# Side-chain replacements in a nanobody designed against a Lentisphaerota nucleotidyltransferase family protein

Target, a nucleotidyltransferase family protein from a Lentisphaerota bacterium: MKDKQQILSLFESNGGLLRRLGVMRIGLFGSVARGDATRDSDVDVLVEFTRAGHTFDNFNRLCDFLEANIGMNYDLITPQSLKPRVRQKVANEVQYAAFAG

Starting nanobody binder, numbered sequentially rather than by an antibody scheme: QVQLVESGGGSVQAGGSLRLSCVASGDTSSIETLGWFRQAPGKEREGVAALYLKEGSIYYADSVKGRFTVSLDNAKNTVYLQMNSLKPEDTALYYCAALALTYRSSIGGRHERYWGQGTQVTVSA

Backbone model:
């Protein structure tokens, strides 16, 4: 699954689960968000966890969710893992799922 | 490119102890978190203990606090799980796991999970 709107809708439909995993915000950036993804492109997913929810178990469960629903070709990225010089570009590009919480 | 190999599983009666070992090899400098998960038949895999290497903090699941201890021998790239006062409910396949951070040249770090093959722990009443 590499369609931006399908993936955002998936996140929106699963807001309860994502909140239980400590997810504060989740969004797409990169080639999928820009609309120029190819078959070989990974899905770039930006996730922000709450402080208490940023655990190995929750991270693992989020990865399981992504693998089950969008396949193996994704990169799960946190704001802390972005290089400083690309943070503004990502902030301008990212499209967040709209789920209550 | 991290490999994890567990050992130390086996059968023990309730109240007994076991010590699991996990040897990490490959790109071990990329590992930011080492830990133990377990999966009982018919249940989801669950986190048991984790060492967060940058912060130096340790996590234990509530069901094992006070009974299990995780430790690291950096010289041997080996993480241990000392399991005391074992209960039948601790019966599971135990997995060593690592969370690594690898940098891509244009974006930043990509988080990646690595798993061992698992070692069986069986606790009889």
């Amino acid at each position: 699954m590499k369609d931006k709107q399908q993936i955002l809708s998936l996140f929106e439909s699963n807001g309860g689960l994502l909140r239980r995993l400590g997810v504060m915000r989740i969004g797409l950036f990169g080639s999928v968000a820009r609309g120029d993804a190819t078959r070989d492109s990974d899905v770039d997913v930006l996730v922000e966890f709450t402080r208490a929810g940023h655990t190995f178990d929750n991270f693992n469960r989020l990865c399981d969710f992504l693998e089950a629903n969008i396949g193996m070709n994704y990169d799960l990225i946190t704001p802390q893992s972005l290089k400083p010089r690309v943070r503004q570009k990502v902030a301008n590009e990212v499209q967040y799922a709209a789920f209550a919480g | 490119q991290v490999q994890l190999v567990e050992s130390g599983g086996g059968s023990v009666q309730a109240g007994g102890s076991l010590r699991l070992s996990c040897v990490a090899s490959g790109d071990t400098s990329s590992i930011e978190t080492l830990g133990w998960f377990r999966q009982a038949p018919g249940k989801e895999r669950e986190g048991v203990a984790a060492l967060y290497l940058k912060e130096g903090s340790i996590y234990y699941a509530d069901s094992v606090k006070g009974r299990f201890t995780v430790s690291l021998d950096n010289a041997k790239n080996t993480v241990y799980l000392q399991m005391n006062s074992l209960k039948p409910e601790d019966t599971a396949l135990y997995y060593c796991a690592a969370l690594a951070l690898t940098y891509r040249s244009s974006i930043g770090g990509r988080h990646e999970r690595y798993w061992g093959q698992g070692t069986q722990v069986t606790v009889s009443a």

All structures and outcomes reported here were computed with a structural model and remain unverified by experiment.

## Round 1: tyrosine in place of Arg113

The starting nanobody served as the working design. Its CDR3 residue Arg113 hydrogen-bonded to target Asn60, packed against Asn60 and Cys63, and formed salt bridges with Asp64 and Glu67. Tyrosine here was predicted to be strongly deleterious. The ring lay against target Phe56, Phe59, Asn60 and Cys63 and made hydrogen bonds to the backbone, but these gains apparently could not offset the lost salt bridges.

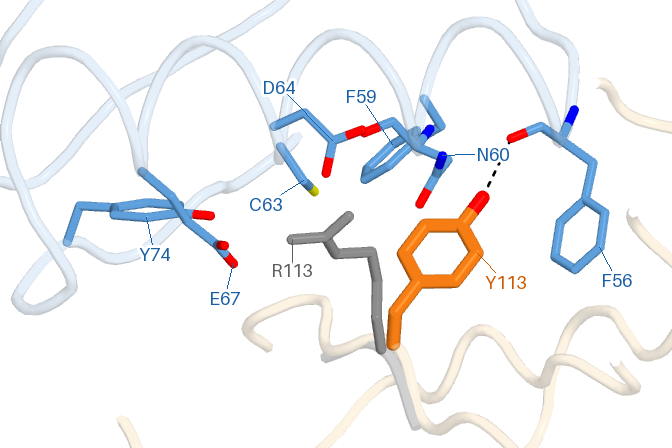
Tyrosine (orange) in place of binder Arg113 (gray), with target residues in blue, including Phe56, Asn60, Asp64 and Glu67. The close-ups each come from a single predicted structure, whose polar contacts are dashed; some don't hold up in repeat predictions, and the text doesn't count them.

## Round 2: proline in place of Ala50

Binder Ala50, in CDR2, rested against target Phe56. The replacement with proline was predicted to be strongly deleterious, and no reliable complex emerged. Proline restricts the backbone and lacks an amide hydrogen, so it may have distorted the strand supporting this contact.

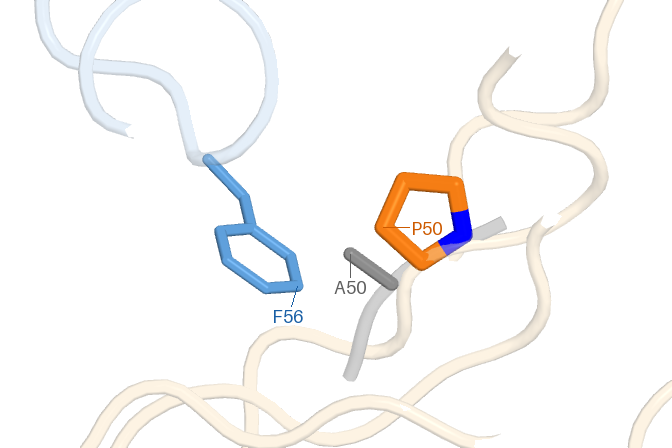
Proline in place of binder Ala50, with target Phe56.

## Round 3: lysine in place of Arg113

Lysine kept a positive charge where binder Arg113 had paired with target Asp64 and Glu67. It was predicted to be strongly deleterious, leaving the binding mode uncertain. Charge alone seemed insufficient, perhaps because lysine's compact amino group cannot bridge several partners as arginine's broad guanidinium group can.

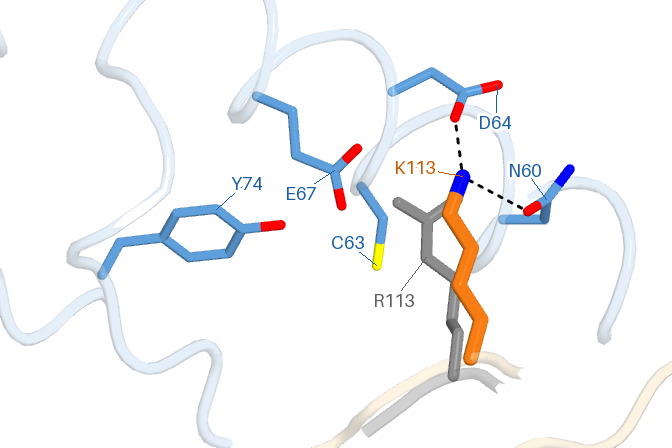
Lysine in place of binder Arg113, with target Asn60, Cys63, Asp64 and Glu67.

## Round 4: histidine in place of Arg113

Histidine was next substituted for the binder arginine that contacted target Asn60, Cys63, Asp64 and Glu67. The predicted effect was strongly deleterious, and the model could not place the nanobody with confidence. Shorter and mostly uncharged, histidine was probably unable to engage the acidic pair.

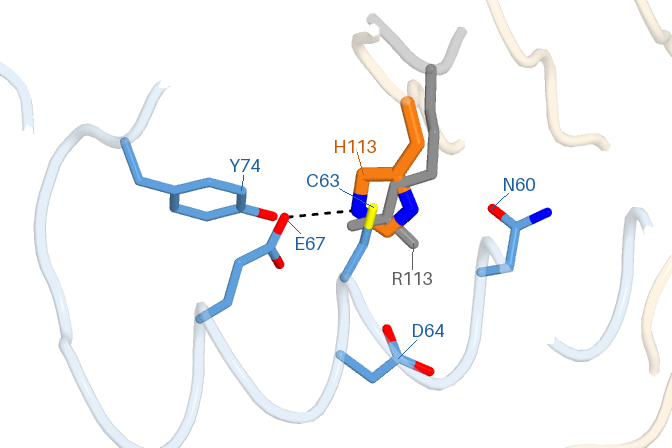
Histidine in place of binder Arg113, with target Asn60, Cys63, Asp64 and Glu67.

## Round 5: asparagine in place of Ala98

Binder Ala98, in CDR3, only grazed target Phe56. Asparagine at this position was predicted to be strongly deleterious and gave no dependable complex. So faint an original contact did not explain the result, although a larger side chain may have crowded the base of the loop.

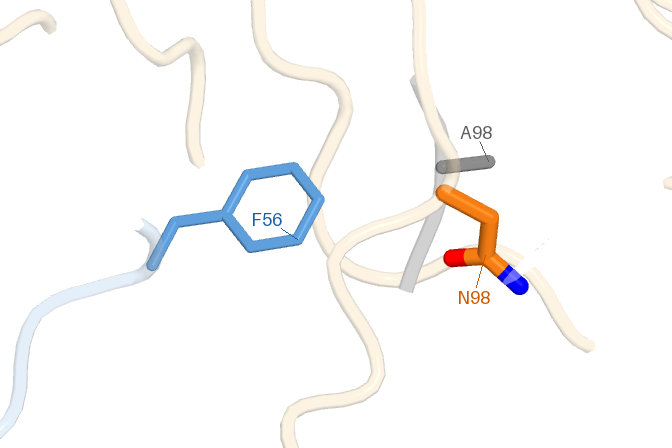
Asparagine in place of binder Ala98, laid onto the working design's pose, with target Phe56.

## Round 6: tyrosine in place of Gly35

Gly35, in the binder's CDR1, lay at the edge of contact with target Phe56. Introducing tyrosine was predicted to be strongly deleterious. The ring packed against target Phe56 and Asn60, but binder Thr33 and Tyr52 lost their packing with Phe56, and binder Phe37 lost target Asp57. The added bulk probably took up room that Phe56 needed.

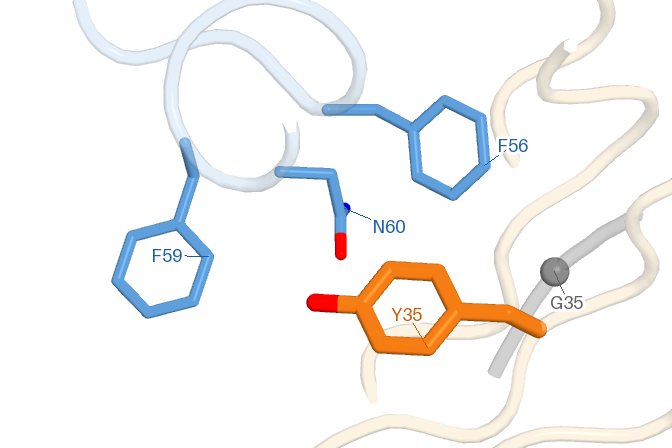
Tyrosine in place of binder Gly35, with target Phe56, Phe59 and Asn60.

## Round 7: asparagine in place of Arg113

Asparagine put a short, neutral amide where binder Arg113 had reached target Asn60, Asp64 and Glu67. This replacement was predicted to be strongly deleterious, with no well-defined binding mode. An amide can form hydrogen bonds, but it likely lacked the reach and charge needed here.

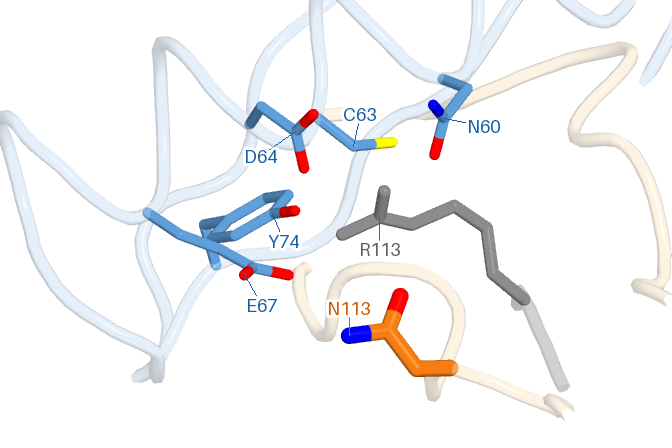
Asparagine in place of binder Arg113, laid onto the working design's pose, with target Asn60, Asp64 and Glu67.

## Round 8: threonine in place of Gly35

Threonine added a small, branched side chain to binder position 35, where glycine had scarcely touched target Phe56. It was predicted to be strongly deleterious. Thr35 met Phe56, but binder Tyr52 no longer packed against that ring, and binder His111 lost its hydrogen bond to target Thr78. Even modest bulk appeared to disturb the seating of Phe56.

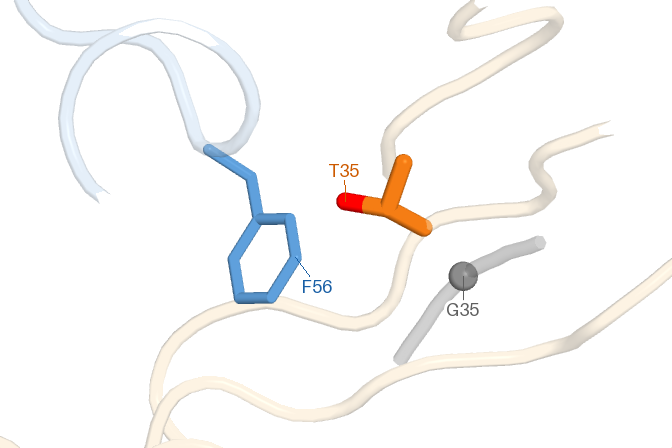
Threonine in place of binder Gly35, with target Phe56.

## Round 9: phenylalanine in place of Tyr52

Binder Tyr52, in CDR2, packed against target Phe56 and hydrogen-bonded to its backbone. Phenylalanine, which lacks the hydroxyl, was predicted to be deleterious. The ring lost both interactions and lay against target Thr55 instead, suggesting that the hydroxyl had helped hold it beside Phe56.

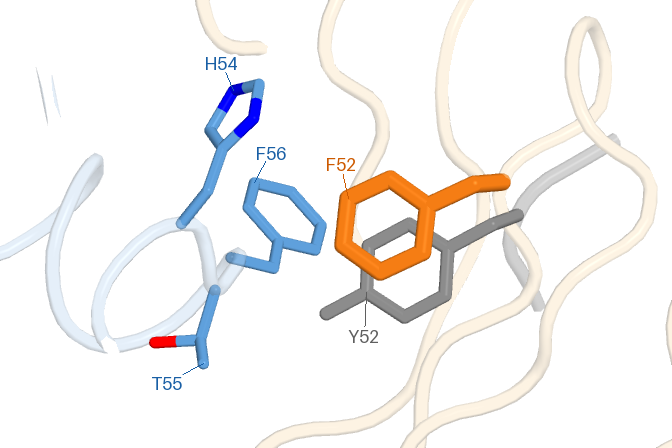
Phenylalanine in place of binder Tyr52, with target His54, Thr55 and Phe56.

## Round 10: serine in place of Ala98

Serine added a hydroxyl to binder Ala98, a marginal neighbour of target Phe56. The replacement was predicted to be neutral and was not kept. The contact remained slight. Read alongside the asparagine result, this suggested that the position had room only for small side chains.

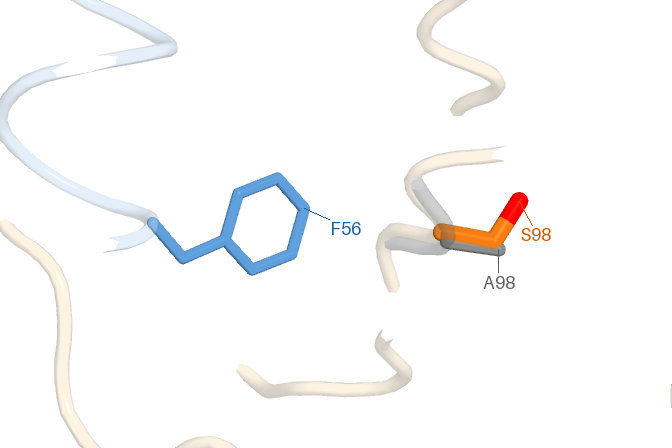
Serine in place of binder Ala98, with target Phe56.

## Round 11: valine in place of Ile107

In CDR3, binder Ile107 packed against target Phe29 and shared a backbone hydrogen bond with Lys83. Shortening it to valine was predicted to be neutral, and isoleucine stayed. Valine preserved both interactions and also met target Val86, while binder His111 lost its bond to target Thr78. Either branched, nonpolar side chain seemed to suit this hydrophobic patch.

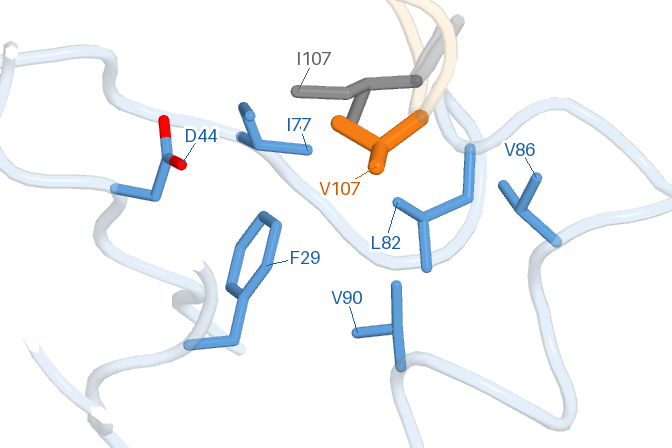
Valine in place of binder Ile107, with target residues including Phe29, Ile77 and Val86.

## Round 12: lysine in place of Ser106

Binder Ser106, also in CDR3, lightly brushed target Lys83 and Val86. With lysine there, the predicted effect was neutral, and the working design was unchanged. Those contacts stayed faint, although binder Arg45 gained a backbone hydrogen bond to target Arg61. The flexible lysine may have kept its charge in solvent.

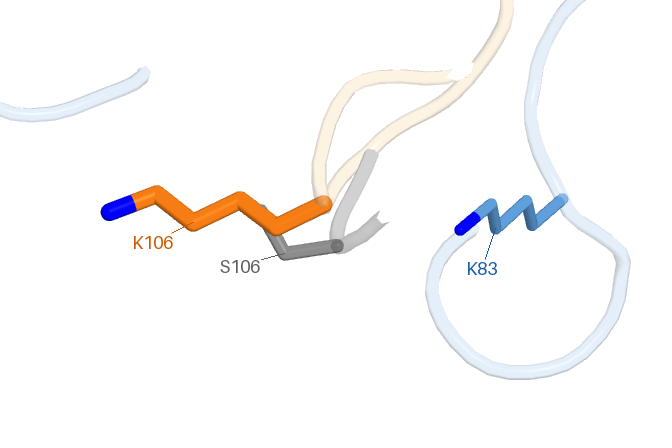
Lysine in place of binder Ser106, with target Lys83.

## Round 13: threonine in place of Ser57

Ser57, in the binder's CDR2, made no persistent contact with the target. Threonine was predicted to be neutral and was not adopted. It too stayed clear of the target, which probably left its extra methyl group without effect.

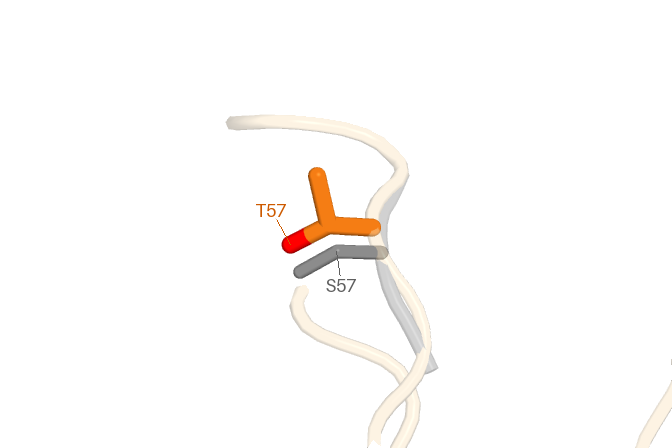
Threonine in place of binder Ser57, with no target residue near enough to be drawn.

## Round 14: leucine in place of Ser106

Leucine offered nonpolar bulk where binder Ser106 had skimmed target Lys83 and Val86. This replacement was predicted to be neutral, so serine remained. Leucine grazed the same residues and target Arg85, apparently finding no surface against which to bury itself.

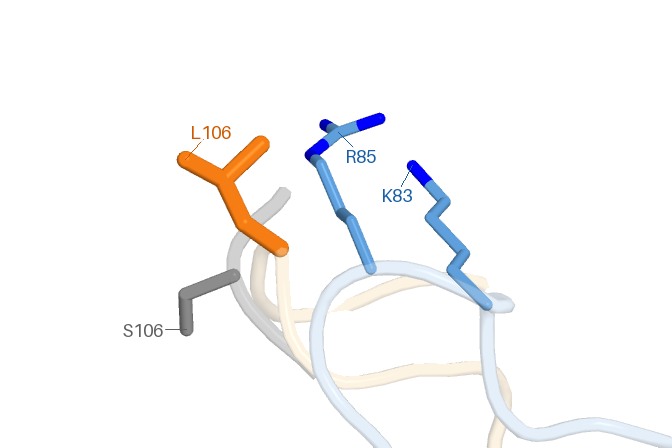
Leucine in place of binder Ser106, with target Lys83 and Arg85.

## Round 15: glutamate in place of Arg113

Glutamate reversed the charge of the binder residue that had formed salt bridges with target Asp64 and Glu67. It was predicted to be strongly deleterious, and no credible complex was obtained. Repulsion may have contributed, but neutral residues and lysine had also fared poorly, pointing to loss of arginine's combined shape and charge as the shared cause.

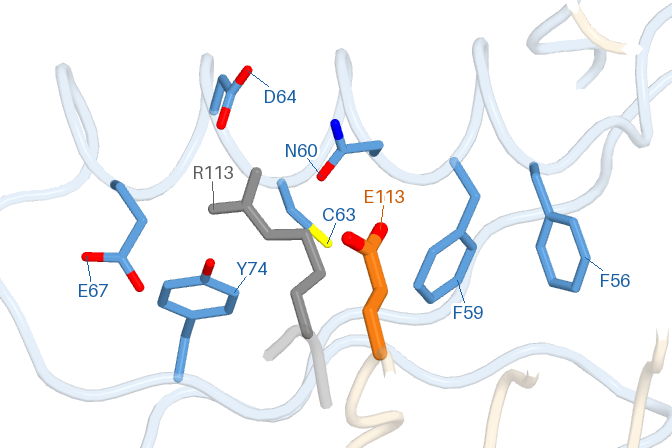
Glutamate in place of binder Arg113, with target residues including Asn60, Asp64 and Glu67.

## Round 16: tyrosine in place of His111

Binder His111, in CDR3, packed against target Phe59 and hydrogen-bonded to Thr78. Tyrosine was predicted to be beneficial, and this variant became the working design. The new ring gave up the hydrogen bond but kept Phe59 and extended to target Ser81. A larger aromatic surface probably filled the site better, and the bond to Thr78 had already appeared dispensable in round 11.

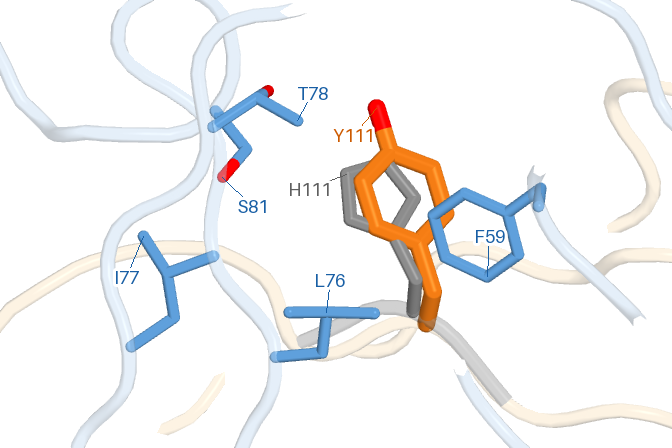
Tyrosine in place of binder His111, with target Phe59, Leu76, Ile77, Thr78 and Ser81.

## Round 17: aspartate in place of Ser106

In the working design carrying Tyr111, aspartate replaced binder Ser106, a peripheral neighbour of target Lys83 and Val86. The change was predicted to be strongly beneficial and was carried forward.

Asp106 itself still made only glancing contact, but the surrounding loop engaged differently. Binder Arg104 gained a salt bridge with target Asp44, binder Ile107 moved its packing from target Phe29 to Ile77, and binder Tyr111 formed a backbone hydrogen bond with target Leu76. Aspartate may therefore have favored a better-fitting CDR3 conformation. Simple attraction to target Lys83 was a less convincing explanation, since no salt bridge formed with it and lysine at position 106 had carried no penalty. Lysine and leucine, however, had been tested only before Tyr111 was introduced.

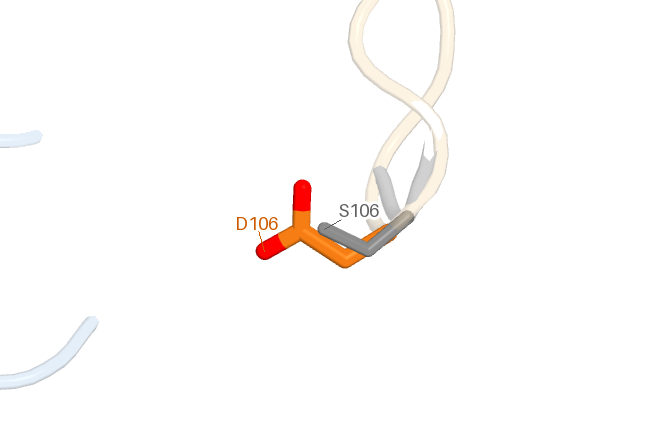
Aspartate in place of binder Ser106, with no target residue near enough to be drawn.

## Round 18: leucine in place of Ala50

Leucine enlarged binder Ala50, which lay against target Phe56. Relative to the working design with Asp106 and Tyr111, it was predicted to be neutral and was not retained. Leucine kept the Phe56 contact, while packing was lost between binder Tyr111 and target Ser81 and between binder Arg113 and target Asn60. This tolerance of bulk suggested that proline's earlier penalty arose from its backbone effects.

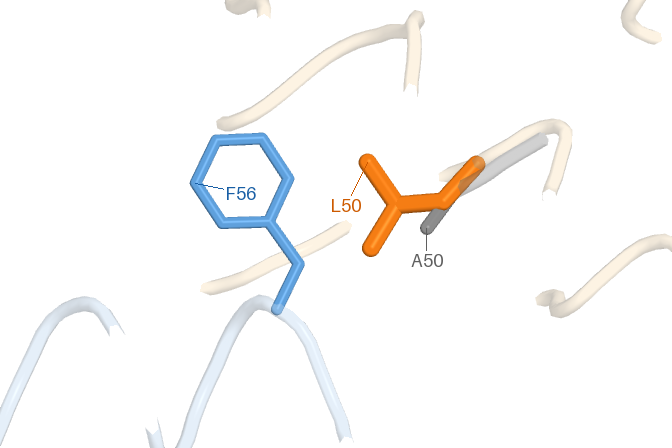
Leucine in place of binder Ala50, with target Phe56.

## Round 19: phenylalanine in place of Tyr103

Binder Tyr103, in CDR3, made only slight contact with target Lys83. Removing its hydroxyl was predicted to be neutral, and tyrosine was kept. Phenylalanine had no consistent target contact, suggesting that the original touch contributed little.

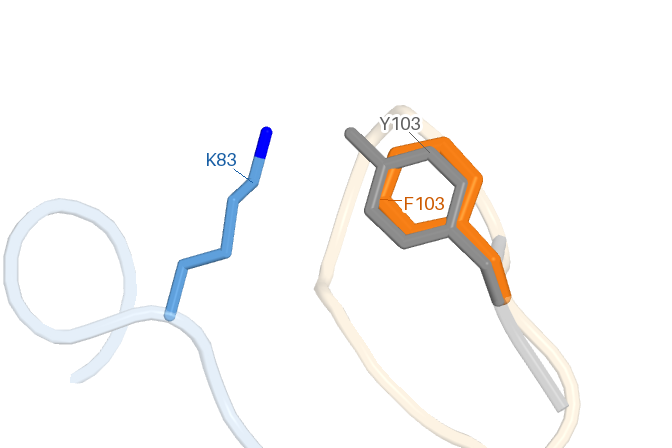
Phenylalanine in place of binder Tyr103, with target Lys83.

## The resulting design

The best design came from round 17 and carried tyrosine in place of His111 and aspartate in place of Ser106. It was predicted to be a large improvement on the starting nanobody, and its interface was modelled with confidence.

Final binder sequence: QVQLVESGGGSVQAGGSLRLSCVASGDTSSIETLGWFRQAPGKEREGVAALYLKEGSIYYADSVKGRFTVSLDNAKNTVYLQMNSLKPEDTALYYCAALALTYRSDIGGRYERYWGQGTQVTVSA

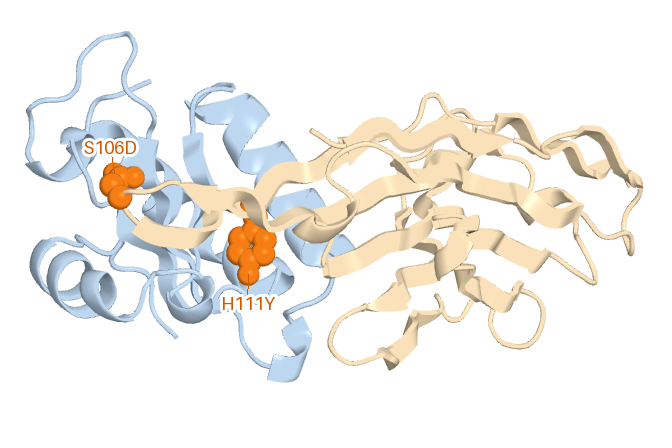
The whole final complex, with the target in pale blue, the binder in pale orange, and binder Asp106 and Tyr111 as orange spheres.

## What the predictions favored against this target

The predictions favored a close-fitting pocket for target Phe56, lined by binder Thr33, Phe37, Ala50, Tyr52, Ala97 and Leu99. This pocket worked best with glycine at position 35, a small residue at 98 and the hydroxyl of Tyr52. Position 50 accepted alanine or leucine.

On the same target helix, Asn60, Asp64 and Glu67 called for arginine at binder position 113, where every alternative tested was strongly deleterious in the model. Untested framework contacts accompanied it: binder Glu44 paired with target Arg61, Gly47 bonded to target Asp57, and Trp115 lay against target Asn60.

Elsewhere in CDR3, the model preferred tyrosine at 111, against target Phe59, Thr78 and Ser81, and aspartate at 106, probably for its effect on the loop. Isoleucine or valine suited position 107. Binder Arg104 and Arg110 supplied positive charge for the target's Asp44 and Asp75, while the loop backbone bonded to target Leu76, Ser81 and Lys83. Conservative replacements at binder positions 57 and 103 made little predicted difference.

Overall, the predictions argued against replacing Arg113, adding a side chain at 35, placing proline at 50 or asparagine at 98, and removing the Tyr52 hydroxyl.